# Varying a minibinder against a Paenibacillus DUF4375 protein

The binder covered a mostly helical surface on its target, a DUF4375 domain-containing protein from Paenibacillus. Tyrosines, leucines and isoleucines gave this patch a hydrophobic middle. Around it lay acidic side chains, an arginine and a short loop with backbone groups available for hydrogen bonding.

Target sequence: MLDKIEAHRLMYRFIKNQIPISEFEQWLYSHDELEDLLGKKEYFDFVSRDYKNKYAFQDTEKQIRNLNLISLGLFEQERILGLLNRLEQNDNESLGIMERLYDDYCDGFTFLRYIALYFITTSEEYLETLKNDHIALQQYLAPIKVEAKRLLAFFEKDELSIVGENDYFDKRHEAERIEMHSINEMLAKKK

Starting binder, 92 residues: RKIDFGFSRRDKEKIIRFLKFEYGLTEEEAEYVVEAVKAIAKSELVKKFGFSEFVEAVALAAIEVKRLSDDGEDIDAEEIADEVLEEVEIEL

The predicted pose of the binder on its target:
């Protein structure tokens, strides 16, 4: 039932601190098909580890990162596209999602520049008022949702693709990379 | 949307992080930009600013701080604010 991609996705989620170490340990024991997927030595190294050791997380992360079979780009793209889709469709989570996308911009996903600019020009005080004013929140989010949709379309056409942690290929024509232009040019084109 | 902001500690921290990443500024350089932006935010002209005008103002301030710093010149945040406000006003 468990295939290689799903095994690697779970390992990705683990190194991103989305799964507690005790749940990862039980997952390893519950899936002896991992021996065939990873090989006997690799699987033995995973299941024989003392997961109560204070260095267990970092040793496990190191083993996972050395597998060469993990496509971090695939999982990073799934994560970013998930955030962009939720931002487009869901007002209730949108302010928190903008903050995460801002972090992703600062870490190297520079195609997120418009959203990052929008976030840094919004005070915490104003964000609090938006939580209690649905109409103002919708007006605030409208251009951000347009940008999210624009970016999603580029991924759909394979003109943007994430290839690793904080690393992406951009095959777009220069005219389409409006968020990478000067601030004045970017804002003029978004009109 | 009208600019509605303050410069709390967390607001300042996120702006500084952006400036360091976007413009390659040192922390000291980014703090000068924050001071210029605070001066801009107190101007009566900012009442006419939307998101676009404010983002442009931040960008202009960052560029000027970087230029002065690279040239080894003294940086005066109030002077930069006045210059930026004049530039953005012309575009309004």
């Amino acid at each position: 039932m468990l295939d290689k991609i799903e095994a690697h996705r779970l390992m990705y989620r683990f190194i991103k601190n989305q799964i507690p170490i005790s749940e990862f340990e039980q997952w390893l024991y519950s899936h002896d098909e991992l021996e065939d997927l990873l090989g006997k030595k690799e699987y033995f190294d995973f299941v024989s580890r003392d997961y109560k050791n204070k260095y267990a997380f970092q040793d496990t992360e190191k083993q996972i990162r050395n597998l060469n079979l993990i496509s971090l780009g695939l999982f990073e793209q799934e994560r970013i596209l998930g955030l962009l889709n939720r931002l487009e469709q869901n007002d209730n989570e949108s302010l928190g999602i903008m903050e995460r996308l801002y972090d992703d911009y600062c870490d190297g996903f520079t195609f997120l520049r418009y959203i990052a600019l929008y976030f840094i020009t919004t005070s915490e005080e104003y964000l609090e008022t938006l939580k209690n004013d649905h109409i103002a929140l919708q007006q605030y989010l409208a251009p951000i949702k347009v940008e999210a949709k624009r970016l999603l379309a580029f991924f759909e056409k394979d003109e943007l693709s994430i290839v690793g942690e904080n690393d992406y290929f951009d095959k777009r024509h220069e005219a389409e990379r409006i968020e990478m232009h000067s601030i004045n040019e970017m804002l003029a084109k978004k009109k | 949307r009208k600019i509605d902001f303050g410069f709390s500690r967390r607001d300042k921290e996120k702006i500084i992080r952006f400036l360091k990443f976007e413009y390659g500024l040192t922390e000291e350089e980014a703090e000068y930009v924050v001071e210029a932006v605070k001066a801009i935010a107190k101007s009566e002209l900012v009442k006419k600013f939307g998101f676009s005008e404010f983002v442009e103002a931040v960008a202009l301030a960052a560029i000027e701080v970087k230029r002065l710093s690279d040239d080894g010149e003294d940086i005066d945040a109030e002077e930069i604010a006045d210059e930026v406000l004049e530039e953005v006003e012309i575009e309004l």

Every judgment of binding here came from evaluating the interface in a predicted structure, so neither structures nor outcomes were measured. In each round, a script made mutations in the incumbent, the best design up to that point. All mutations were in the binder, and residues numbered above 92 belong to the target.

## Round 1: R10F and F54E

With R10F and F54E, the design ranked far lower than the start. R10, in binder helix 1, had formed a salt bridge with target E124, while F54, in helix 4, had only grazed target T121.

The variant could not be placed reliably on the target, so its contacts were unknown. Phenylalanine cannot form a salt bridge, and a glutamate at 54 may have disturbed the binder's own packing. Either could have caused the drop, and neither was kept.

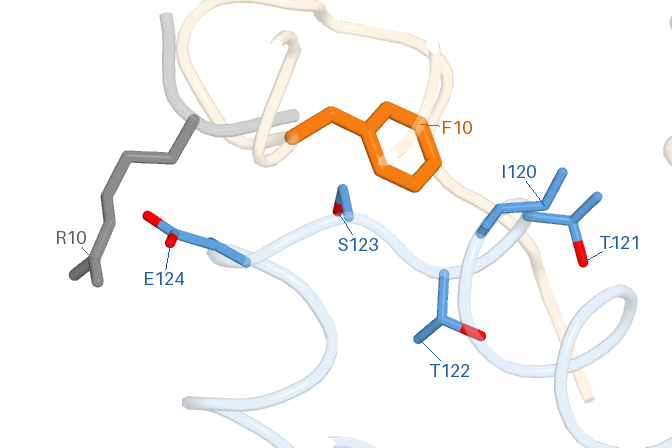
Binder R10F is overlaid on the earlier pose near target S123 and E124, with the old side chain gray, the new one orange and target residues blue. Throughout, dashed lines are the polar contacts of just the one model drawn; the text follows the consensus of the predictions, so the two can differ.

## Round 2: S8A and E22P

Pairing S8A with E22P also ranked far lower, and the start remained the incumbent. S8 sat in a binder loop, in faint contact with target E124. E22, in helix 1, had done more, forming a hydrogen bond with target Y105 and a salt bridge with R113.

No dependable binding arrangement emerged. Proline lacks the carboxylate for those bonds and tends to disrupt helices, which made E22P the likelier cause, although S8A was not tested alone.

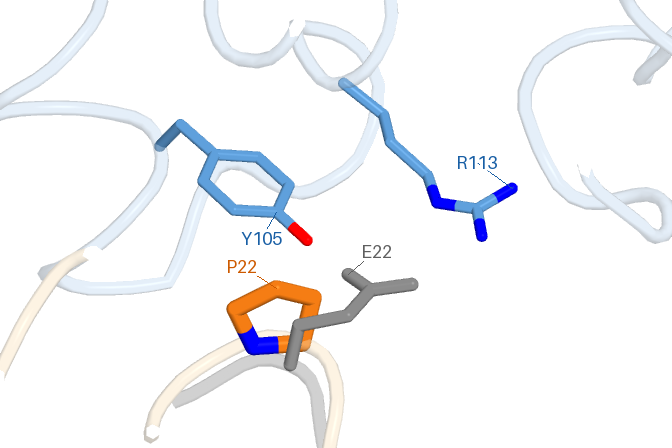
Binder E22P is superimposed on the earlier pose beside target Y105 and R113.

## Round 3: F21Y and A59Q

The variant carrying F21Y and A59Q ranked far lower and was set aside. In helix 1, Y21 rested against target Y105, C106 and T110, just as F21 had. In helix 4, A59 had packed against target I183, whereas Q59 only brushed I183 and R113.

Elsewhere, binder K14 lost its hydrogen bond to the target F119 backbone and its contact with I120, while binder R1 gained packing against T121. Both mutations added polar groups at packing sites, a possible cost that could not be assigned to either one.

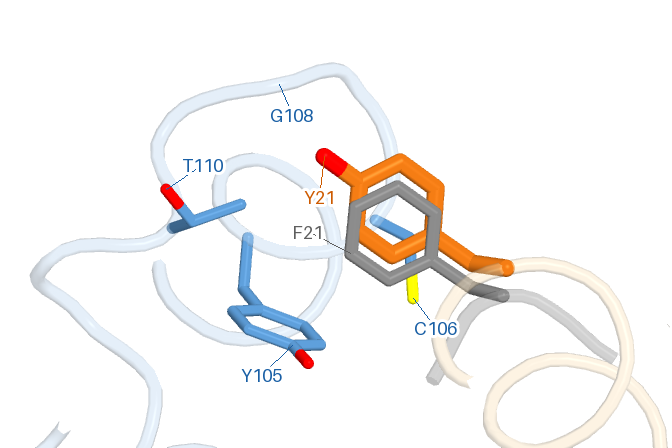
Binder F21Y is shown with target Y105, C106, G108 and T110.

## Round 4: I15V and R17L

I15V and R17L, both in helix 1, sent the design far lower in the ranking and were discarded. Position 15 made only marginal contact with target I120 before and after. R17 had formed salt bridges with target D103 and D107 and lain against D103 and C106, but L17 kept just the C106 contact.

Leucine can imitate the hydrocarbon stem of arginine, but it offers nothing to a pair of aspartates. The lost charge pairing was therefore the more plausible explanation.

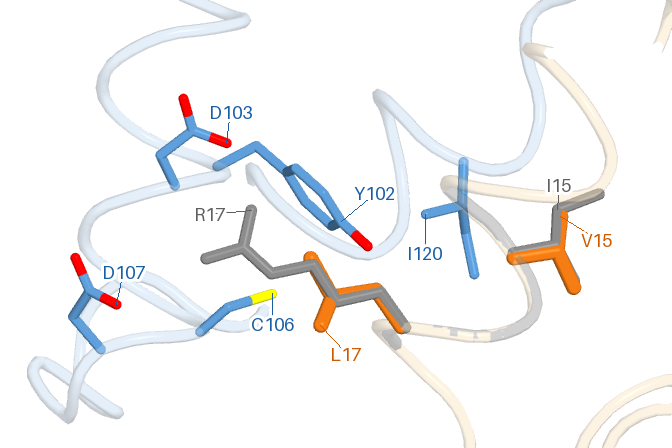
Binder R17L and I15V appear with target D103, C106, D107 and I120.

## Round 5: E22K and E56S

Together, E22K and E56S ranked lower than the incumbent, which stayed in place. Reversing the charge at 22 removed the bonds to target Y105 and R113, leaving the lysine loosely near Y105, M180 and H181. In helix 4, E56 had hydrogen-bonded to target N184, and the shorter serine found no stable partner.

Binder D4 gained a backbone hydrogen bond with target T121, but binder R1, S52 and V55 each lost some packing. Lost polar bonds probably contributed, as may repulsion between the new lysine and target R113.

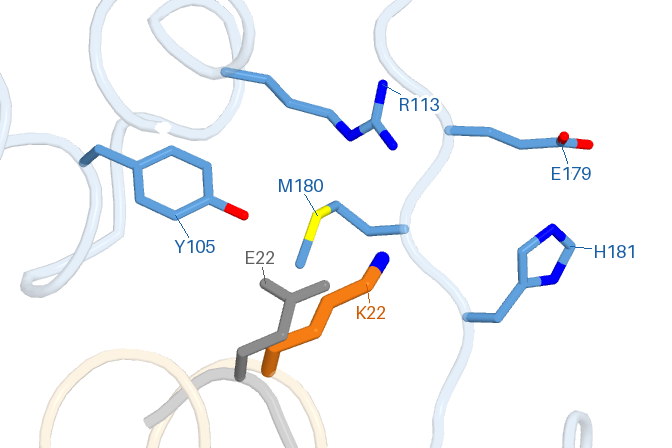
Binder E22K is drawn among target Y105, R113, M180 and H181.

## Round 6: R1L and V55W

A far lower rank followed R1L and V55W, so neither was retained. R1, at the binder's N terminus, had hydrogen-bonded to target T121 and T122 and packed against Y118 and Y140. Leucine kept only Y118.

In helix 4, V55 had touched target L117, I183 and L187. Tryptophan reached I120 and T121 as well but gave up L187. Its ring may have been too bulky for this site, or the missing arginine bonds may have mattered more.

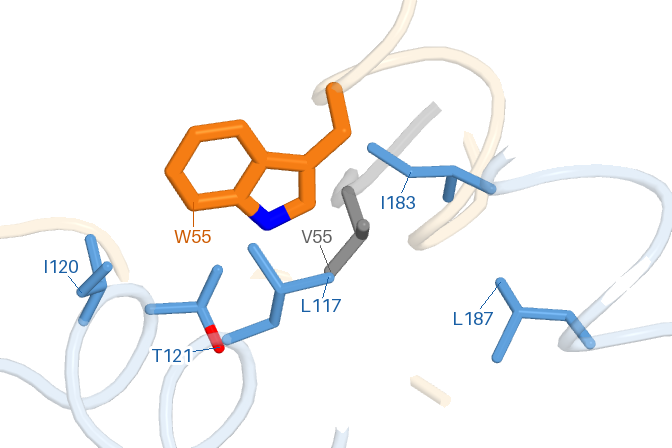
Binder V55W is shown against target L117, I120, T121, I183 and L187.

## Round 7: K14M and E22V

The design with K14M and E22V ranked far lower and was dropped. K14, in helix 1, had lain along target Y102, F119 and I120 and donated hydrogen bonds to the backbone of F119 and T122.

The prediction gave no trustworthy placement from which to read new contacts. Methionine has roughly lysine's reach without its amino group, and valine cannot make E22's bonds to target Y105 and R113. Helix 1 had probably lost polar anchors at both sites.

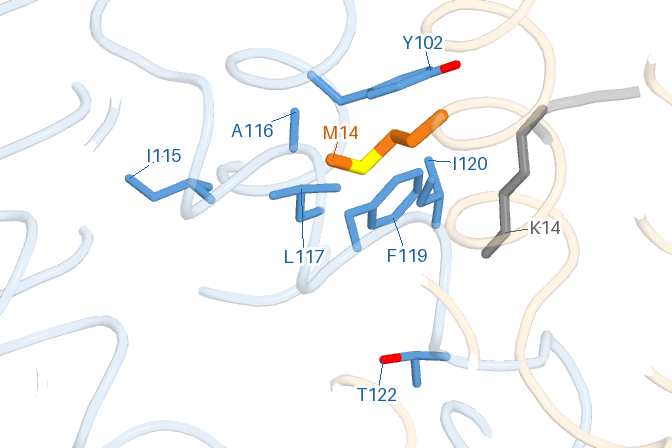
Binder K14M is laid over the earlier pose near target Y102, F119, I120 and T122.

## Round 8: G6S and V55I

G6S with V55I ranked lower, leaving the incumbent unchanged. Binder loop residue G6 had skimmed target S123, and serine added only glancing contacts with E124 and E125. I55 kept target L117 and I183 but exchanged L187 for T121.

As with tryptophan, a larger residue at 55 may have fitted less well than valine. Replacing glycine could also have strained the loop. These modest contact changes did not settle the cause.

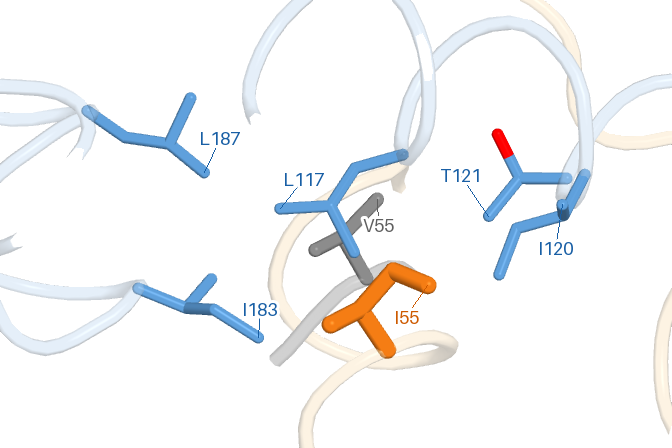
Binder V55I appears beside target L117, T121, I183 and L187.

## Round 9: F5N and D11S

Introducing F5N and D11S produced a variant that ranked far lower and went no further. F5, in the binder's opening loop, had lightly touched target S123. D11, in helix 1, had packed against S123 and hydrogen-bonded to the backbone of E124.

The variant's position on the target was too uncertain to interpret. Serine may have been too short to preserve the backbone bond, while asparagine removed an aromatic ring that might have supported the binder's loop.

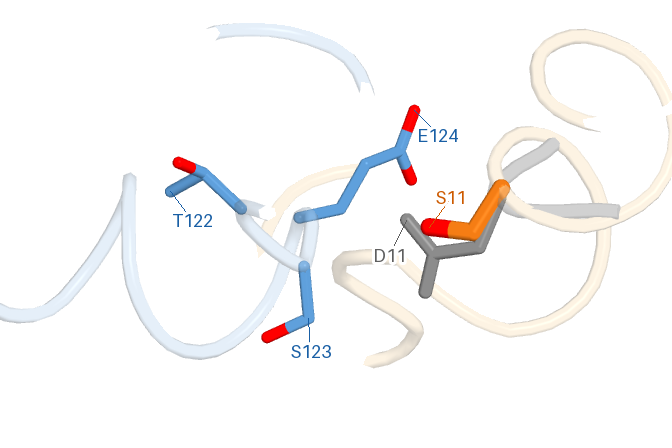
Binder D11S is overlaid on the earlier pose beside target T122, S123 and E124.

## Round 10: D11K and V55F

The combination of D11K and V55F ranked far lower, so the start was still the incumbent. Again, no reliable complex was predicted.

Aspartate can accept a hydrogen bond from a backbone NH, such as that of target E124, and a lysine side chain cannot. Phenylalanine also added bulk where valine had met target L117, I183 and L187. Both explanations fitted the earlier variants at these positions, but neither was isolated.

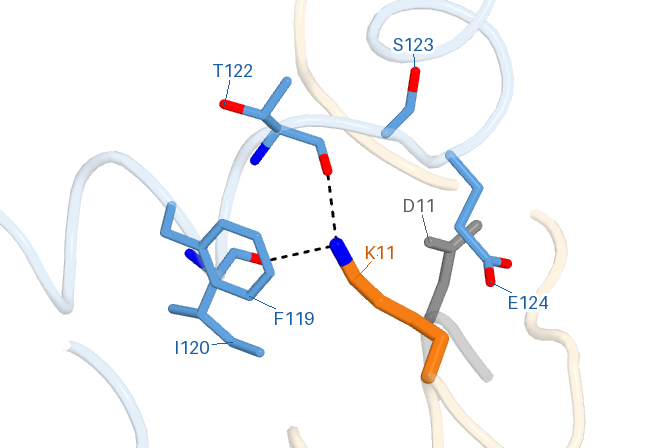
Binder D11K is drawn with target F119, I120, T122, S123 and E124.

## Round 11: F51M and I90E

With F51M and I90E, the design ranked far higher and became the incumbent. F51, in helix 4, had packed against target Y114, L117, Y118, T121 and L187, whereas M51 packed only against Y118. Position 90, in helix 5, had no persistent target contact in either form.

Binder I3 gained packing against target T121, and binder D4 gained a backbone hydrogen bond with it. Meanwhile, binder R1 lost Y140 and V55 lost L187. These contacts did not explain so large a rise. Flexible methionine may have let the binder settle more comfortably, or glutamate may have favored the binder's own fold. Both mutations were carried forward.

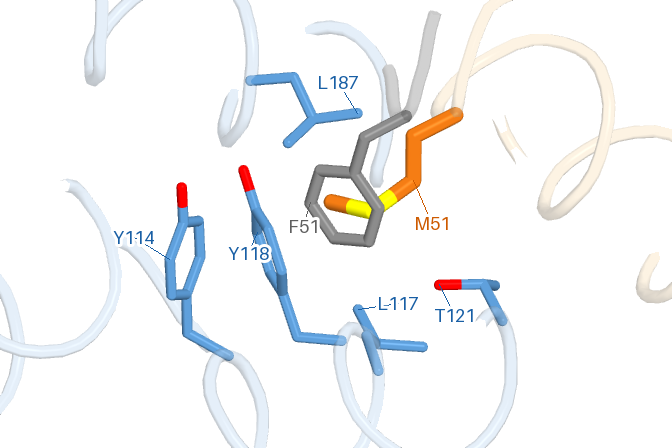
Binder F51M is shown among target Y114, L117, Y118, T121 and L187.

## Round 12: D4H and V58I

Adding D4H and V58I gave a design that ranked higher, and it took over as incumbent. In the opening loop, H4 preserved D4's backbone pairing with target S123 and its packing against Y126. A further hydrogen bond to S123 now came from the binder backbone in place of the side chain. The backbone bond with target T121 disappeared, as did binder I3's contact there.

Position 58, in helix 4, made no lasting contact with the target before or after. Isoleucine might have improved packing within the binder, but the contacts at the mutated sites offered no clear reason for the gain.

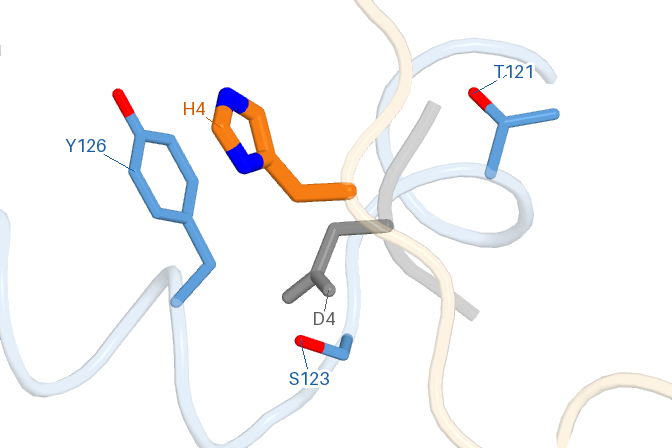
Binder D4H appears with target T121, S123 and Y126.

## Round 13: F21A and A59F

F21A and A59F left the rank about level, and the incumbent was retained. F21 had covered target Y105, C106, G108 and T110, of which alanine reached only C106. Conversely, A59 had touched only target M186, while phenylalanine also reached R113, H181 and I183.

Nearby contacts shifted too. Binder F18 lost target Y102 and gained A116, R17 picked up Y102, Y23 gained L187, and M51 lost Y114. New packing at 59 may have offset the loss at 21, so the even result did not show that either mutation was neutral alone.

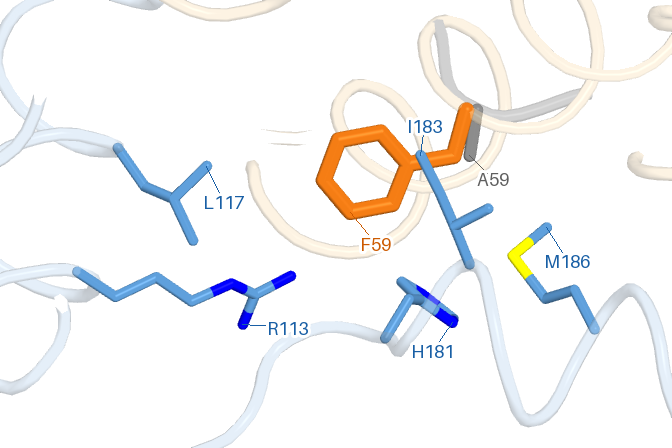
Binder A59F is drawn beside target R113, H181, I183 and M186.

## Round 14: K14S and R17I

The variant bearing K14S and R17I ranked far lower and was rejected. In the incumbent, K14 had hydrogen-bonded to the target backbone at F119 and T122 and formed a salt bridge with E124. R17 had paired with target D103 and D107.

No convincing placement was found for the variant. Both replacements were shorter and uncharged. Read alongside rounds 4 and 7, this suggested that the acidic surface favored long, positive side chains on helix 1.

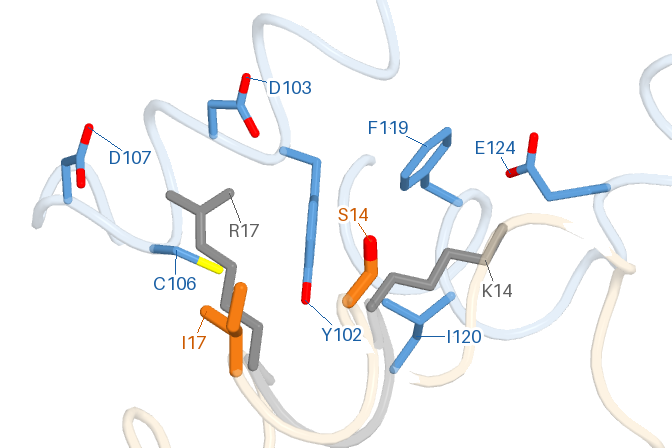
Binder K14S and R17I are superimposed on the earlier pose near target D103, D107, F119 and E124.

## Round 15: R1I and E22P

R1I combined with E22P ranked far lower, and the incumbent stood. R1 had by now only grazed target Y118, and I1 packed against P143. P22 lay against target Y105 and T110 but lacked glutamate's hydrogen bond to Y105 and salt bridge with R113.

Along helix 1, binder F18 lost target Y102 and F21 lost Y105, although I15, R17 and F18 gained other packing. Proline may have distorted the helix, but the lost carboxylate was the feature shared by every substitution tried at 22.

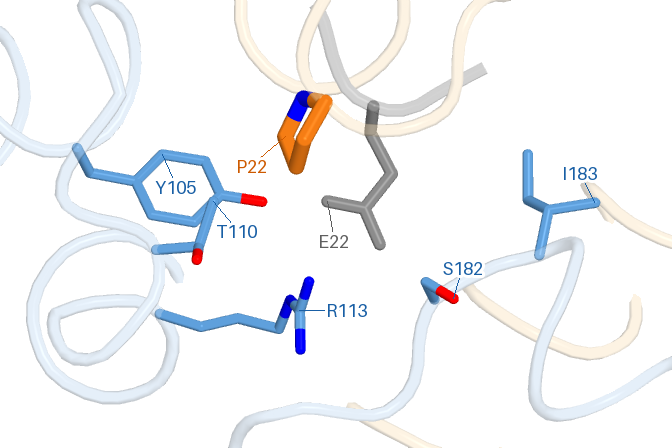
Binder E22P is shown with target Y105, T110 and R113.

## The resulting design

The best design overall came from round 12. It carried D4H, F51M, V58I and I90E, ranked far higher than the start, and had a confidently predicted interface.

Final sequence: RKIHFGFSRRDKEKIIRFLKFEYGLTEEEAEYVVEAVKAIAKSELVKKFGMSEFVEAIALAAIEVKRLSDDGEDIDAEEIADEVLEEVEEEL

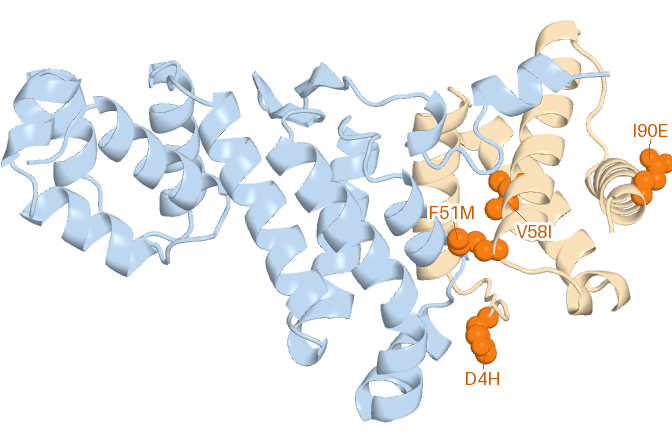
The whole final complex shows the target in pale blue and the binder in pale orange, with the side chains changed by D4H, F51M, V58I and I90E as orange spheres.

## What this target wants from a binder

Because mutations came in pairs, preferences at single positions remained inferences. The predictions favored a binder helix 1 with long, positive side chains at 10, 14 and 17, facing target E99, D103, D107 and E124. They also favored carboxylates at 11, for the target E124 backbone, and at 22, for Y105 and R113. Among these polar anchors, the rings of binder F18 and F21 covered the surface around target Y102 and Y105.

On helix 4, the favored design used moderately sized hydrophobic residues. M51 ended up against target Y114, L117, Y118, T121 and M180, and V55 against L117, M180 and H181. Binder S52 hydrogen-bonded to H181, while A59, L60 and I63 gathered around target M186. Phenylalanine at 59 was tolerated when paired with alanine at 21. In the opening loop, H4 held target S123 through its backbone and packed against Y126. I58 and E90 accompanied the gains without steady target contacts.

For stronger predicted binding, the comparisons argued against removing or reversing the interface charges of helix 1, putting proline at 22, or enlarging V55.